The binder covered a largely helical patch on a lumazine-binding protein from Xanthomonadales, where an isoleucine and two aromatic residues offered a hydrophobic surface alongside a short glycine loop and several polar and charged side chains. Every structure and binding effect described here was computed, and none was measured.

Target sequence: MNSHRDVLDVAQKYLRGIYIGGSATLHEVFRESARVEDIVTGAFRSRSAAEYIATVASRQSPFAGGEEFAMAPTSITVLGDMAVVTADLRFLGNNYFNVLSFLRDNGRWGIAHKLFGSPRR

Starting minibinder, 70 residues: SAYKARLGRKIEAGANQIKKNPGKMSPDDLKLVTELVAELRAKFASGEPPDAEFERQIDDALYAIVDAIK

In silico complex, binder last:
Amino acid sequence: MNSHRDVLDVAQKYLRGIYIGGSATLHEVFRESARVEDIVTGAFRSRSAAEYIATVASRQSPFAGGEEFAMAPTSITVLGDMAVVTADLRFLGNNYFNVLSFLRDNGRWGIAHKLFGSPRR
Amino acid sequence: SAYKARLGRKIEAGANQIKKNPGKMSPDDLKLVTELVAELRAKFASGEPPDAEFERQIDDALYAIVDAIK
Repeated sequence: MNSHRDVLDVAQKYLRGIYIGGSATLHEVFRESARVEDIVTGAFRSRSAAEYIATVASRQSPFAGGEEFAMAPTSITVLGDMAVVTADLRFLGNNYFNVLSFLRDNGRWGIAHKLFGSPRR
Repeated sequence: SAYKARLGRKIEAGANQIKKNPGKMSPDDLKLVTELVAELRAKFASGEPPDAEFERQIDDALYAIVDAIK
């Protein structure tokens, strides 16, 4: 019960961090060892959390561009010291789906992996 | 530096969102976020090298602006 709230709180901090390009917040929610992976450009891409955060922080954020905050978790599953949260995001004019894997390590929940994609037409 | 320039753009993004949303904030919220931006602008202009703590202050102010607009 408290674990669901704790995981959801971290996921919400992640979403707000993406919305404002808040690199400090994103560093807090990602584990240092985390990977961010996708194939949205047609080629496999694997980045460290630090590389990913630097990219997000270097671009104009959705907040700065005047986009409404349109990001929300869609599901949460918690099993012991692991969790998965899925989320829908509107980000810089595109819709994305995130799969976030979490681990609780030394009493702290952090994102261990981000997989994301964009629906294509 | 590229880092300092990016932090300046974040501060001004906050100021712009305050300006673009007149009447969408309580008077108290508007006063608060306006003062936060003014403080950030003063520190940015001081010539002091930016660091991670300053970036966190900027991000916190942006969160306050997001929460104030409604």

Helix 3 of the binder made most of the contacts. Its L62, Y63, I65 and V66 lay over target Y19, I20 and F63, flanked by salt bridges from binder R56 to target E28 and from binder D67 to target R16. Helix 1 brought A13 and Q17 against target A64 and F63. Below, residues belong to the binder unless marked as the target's.

## Trial 1: G14F and Y63W

In terms of predicted binding, G14F with Y63W was a step backward from the starting design. G14 had only grazed target F63, whereas phenylalanine lay against target I20, F63 and A64, and A13 lost its contact with the last. Tryptophan stayed against target R16 and I20 but gave up the tyrosine's hydrogen bond to target T25. Either enlargement could have been responsible.

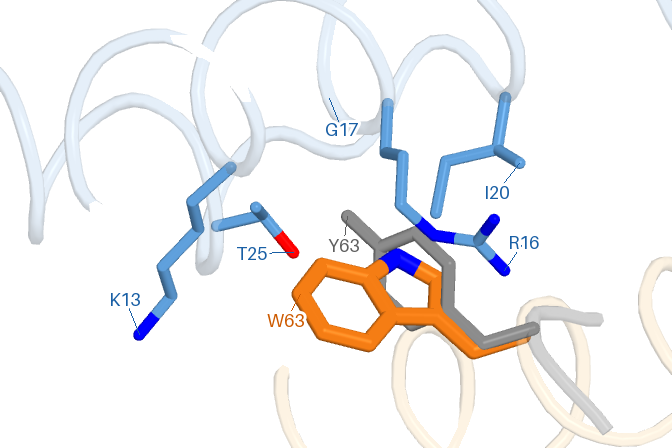
Y63W beside target R16, I20 and T25, with the old side chain gray, the new one orange and the target's residues blue. In every panel, a dashed line is a polar contact in that particular model; the text follows the consensus of the predictions, so the two can differ.

## Trial 2: R56M and D67Y

In this model, R56M with D67Y appeared to leave the binder worse at binding the target. Methionine still touched target A24 and E28, and tyrosine rested against target R16, but neither neutral side chain could keep a salt bridge. Lost charge pairing was the likely cost, though the two replacements' shares could not be separated.

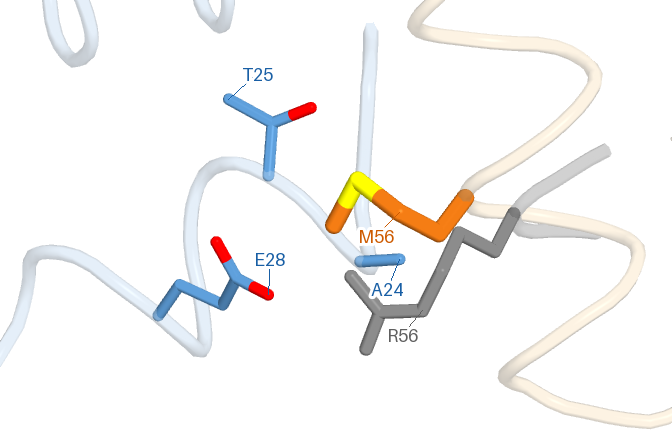
R56M beside target A24, T25 and E28.

## Trial 3: A52D

The A52D variant was dropped, with weaker predicted binding. Neither side chain at this helix 3 position made lasting contact with the target, and Q17 gained a hydrogen bond to the backbone of target F63. The contacts did not explain the loss.

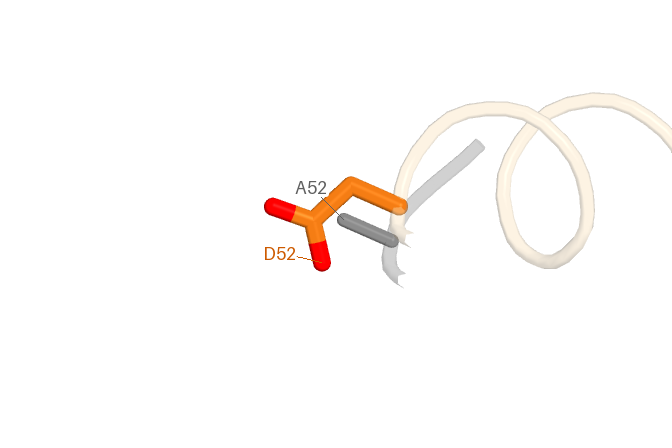
A52D, with no target residue near enough to be drawn.

## Trial 4: L62Y

For computed binding, L62Y was a step back from the running best. Tyrosine met target I20 and F63 as leucine had, but A13 lost touch with target A64. The larger ring may have disturbed how the two binder helices sat together on the patch.

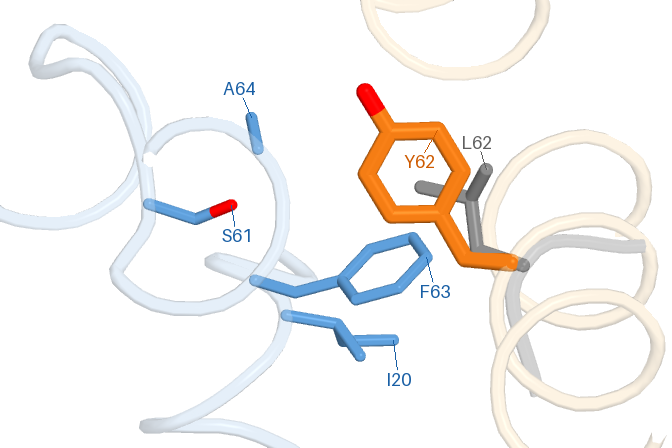
L62Y beside target I20, S61, F63 and A64.

## Trial 5: G23D and E55N

As modelled, G23D with E55N left the binder better at binding, and both were carried forward. Loop position 23 had no lasting target contact before or after. On helix 3, E55 had only brushed target S23, whereas asparagine hydrogen-bonded to it and touched target A24. D59 gained hydrogen bonds to the target backbone at A24 and T25, and Q17 at F63, while K10 lost its bond to target G21. A shorter, neutral residue at 55 may have seated the helix better, but neither replacement was tested alone.

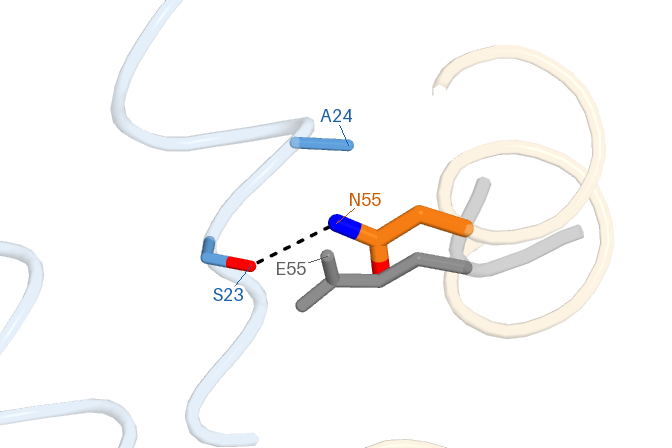
E55N beside target S23 and A24.

## Trial 6: Y63I

The Y63I variant was a keeper, predicted to bind far better. The tyrosine no longer hydrogen-bonded to target T25 in the running best, and isoleucine reached the same target residues, R16, I20 and T25. Although N55 lost contact with target A24, A13 now reached target F63, and V66 target F69. The more compact side chain probably let its neighbours settle onto the aromatic surface.

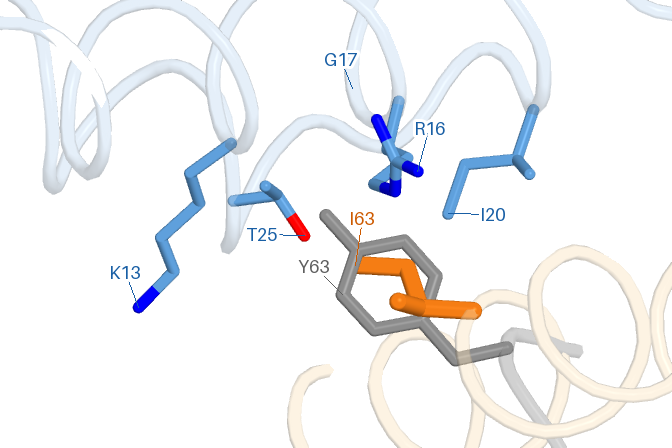
Y63I beside target R16, I20 and T25.

## Trial 7: K10M

In terms of predicted binding, K10M improved on the running best and was retained. Like lysine, methionine on helix 1 only skimmed target I20, G21 and G22. The gains lay elsewhere: R6 hydrogen-bonded to target S23 and touched target A57, and N55 regained target A24. An uncharged side chain may have suited this spot better, though its own contacts did not show why.

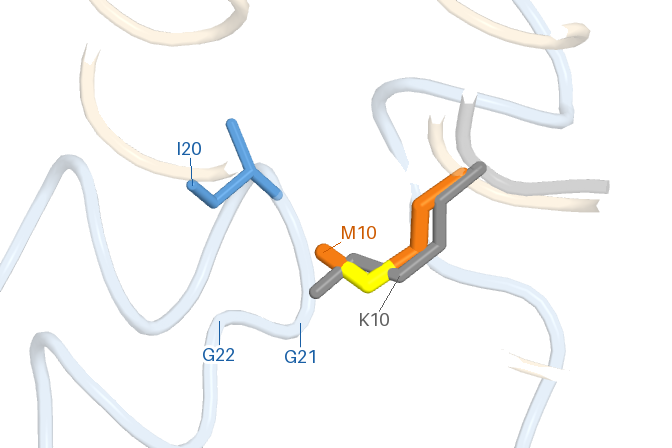
K10M beside target I20, G21 and G22.

## Trial 8: A13L and N55K

In the model, A13L with N55K left the binder much worse at binding. Leucine kept alanine's contacts with target F63 and A64, while lysine only brushed target S23 and A24, loosening asparagine's contact with the latter. R6 let go of target S23 and A57, and Q17 lost its hydrogen bond. Helix 1 seemed disturbed, but this pair alone could not show which replacement was responsible.

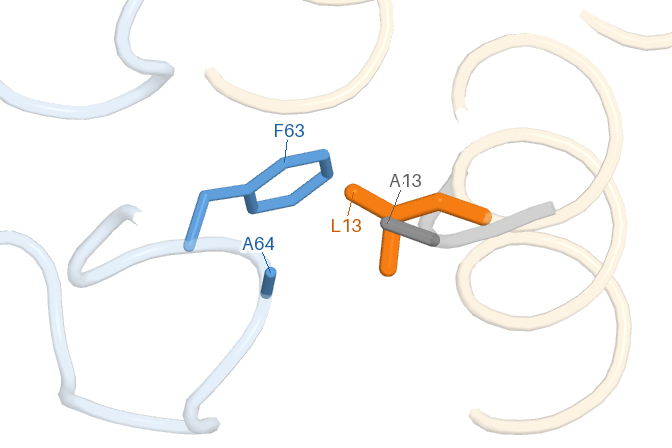
A13L beside target F63 and A64.

## Trial 9: D59A

The D59A variant was set aside, as it was expected to bind less well. Aspartate had nestled against target I20, G22 and T25, hydrogen-bonding to the backbone of target A24 and T25 and to the threonine's side chain. Alanine kept only glancing contacts. A carboxylate suits the exposed backbone amides at the start of a helix, which probably explained the loss.

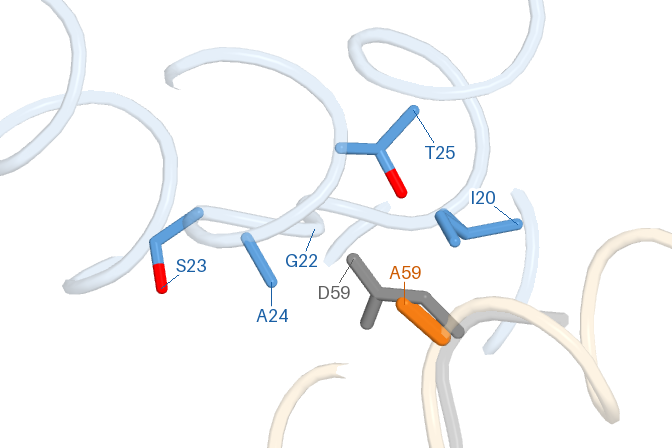
D59A beside target I20, G22, A24 and T25.

## Trial 10: A13L

For predicted binding, A13L alone was a large step backward. The binder shifted on the target, and leucine kept contact with target A64 but not F63. Q17 also came away from target F63, and K70 ended up near the like-charged target R16. Leucine thus did harm without N55K, probably because there was little room beyond a methyl group.

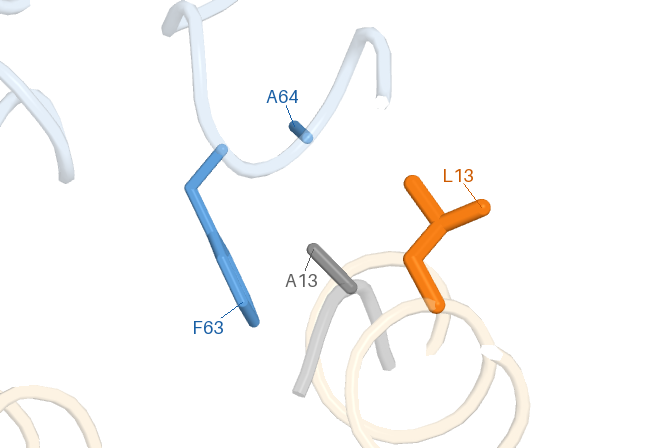
A13L next to target F63 and A64.

## Trial 11: A13M and V66I

In this model, A13M with V66I appeared to weaken binding greatly. Methionine retained target F63 and A64, while isoleucine kept valine's contacts with target Y19 and F63 but lost target F69. I65's contact and Q17's hydrogen bond with target F63 also went. Crowding at position 13 was again plausible, although V66I may have contributed.

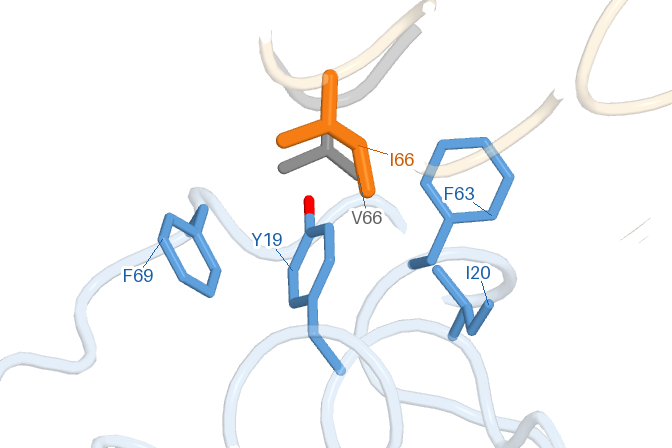
V66I beside target Y19, I20, F63 and F69.

## Trial 12: R56M

The R56M variant was discarded, with far weaker predicted binding. By now arginine only grazed target A24 and E28, and methionine actually made fuller contact with both. However, R6 lost target S23 and A57, and A13 lost target A64. Positive charge near target E28 may have mattered even without a steady salt bridge.

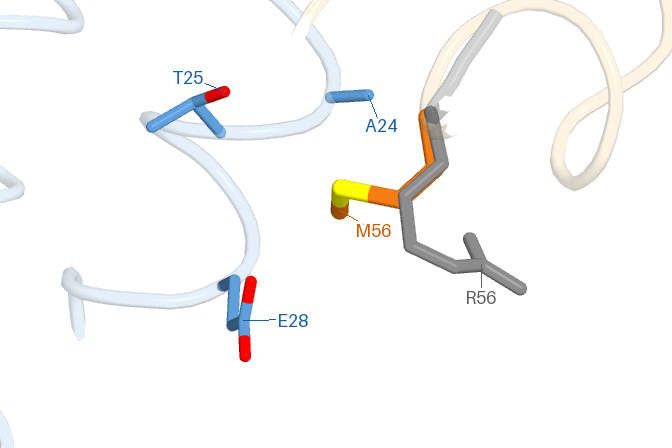
R56M next to target A24, T25 and E28.

## Trial 13: R56K

In terms of computed binding, R56K was neither a gain nor a loss, so arginine stayed. Lysine turned the glancing contacts with target A24 and E28 into firm ones, including a salt bridge to the glutamate, but approached the positively charged target K13. Attraction and repulsion may have cancelled.

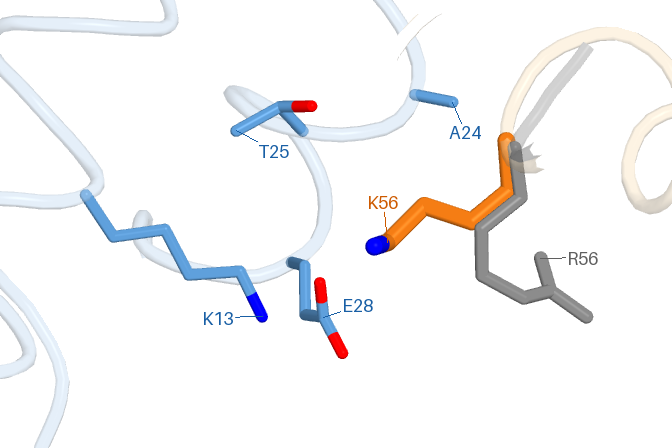
R56K beside target K13, A24, T25 and E28.

## Trial 14: D67Q

As modelled, D67Q left the binder worse at binding. The salt bridge to target R16 gave way to a faint contact. Glutamine is polar but neutral, so the result suggested that the negative charge was useful here.

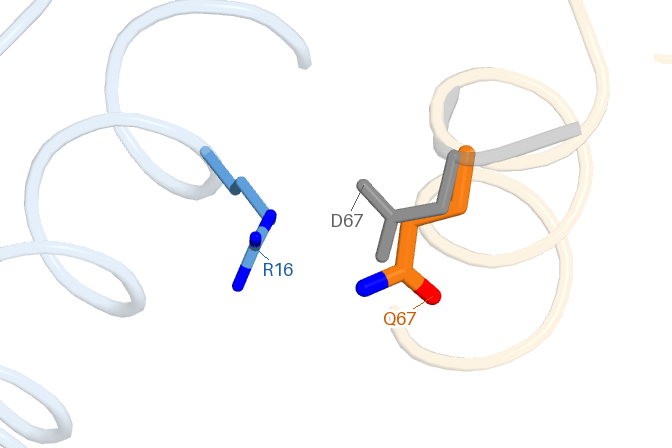
D67Q beside target R16.

## Trial 15: L62F

The L62F variant was dropped, being predicted to bind far worse. Phenylalanine kept leucine's partners, target I20 and F63, but R6, A13 and N55 lost their contacts with target S23, F63 and A24, respectively. As with tyrosine, a rigid ring at this central position seemed to unsettle the surrounding interface.

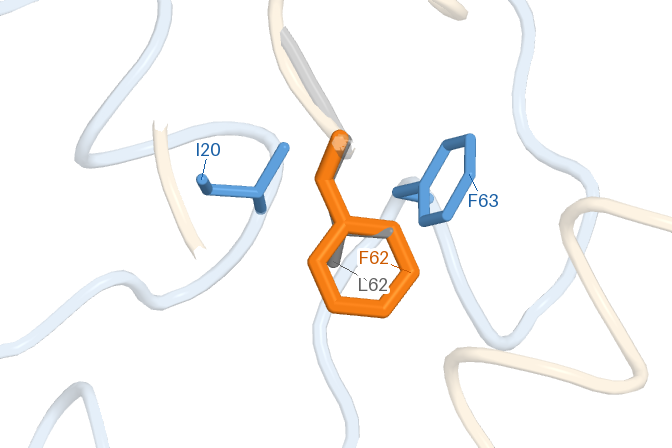
L62F beside target I20 and F63.

## Trial 16: D59I

For predicted binding, D59I was a long step back from the running best. The binder could not be placed reliably on the target, so there were no new contacts to interpret. Isoleucine cannot make aspartate's hydrogen bonds to target A24 and T25, and its branched bulk may have added to that cost.

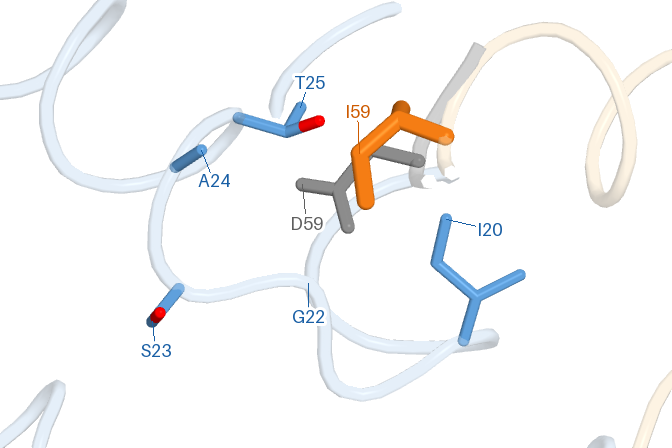
D59I beside target I20, G22, A24 and T25.

## The resulting design

The best design overall came from trial 7 and carried K10M, G23D, E55N and Y63I. It was predicted to bind far better than the start, with a confidently modelled interface.

Final sequence: SAYKARLGRMIEAGANQIKKNPDKMSPDDLKLVTELVAELRAKFASGEPPDAEFNRQIDDALIAIVDAIK

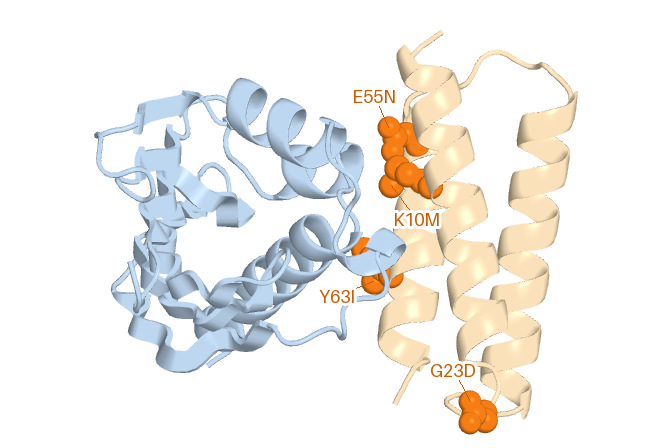
The whole final complex, with the target pale blue, the binder pale orange and the side chains that differ from the start as orange spheres.

The predictions favored compact aliphatic side chains over the target's hydrophobic patch: leucine at 62 and isoleucine at 63 against target I20, with I65, V66 and a small alanine at 13 around target F63. At the edges, they favored aspartate at 59 for the backbone of target A24 and T25, a negative charge at 67 for target R16, and arginine or lysine at 56 near target E28. Methionine was preferred to lysine at 10, while N55 and D23 were supported only as a pair. They argued against aromatic rings at 62 or 63, larger residues at 13, and neutral replacements at 56, 59 or 67.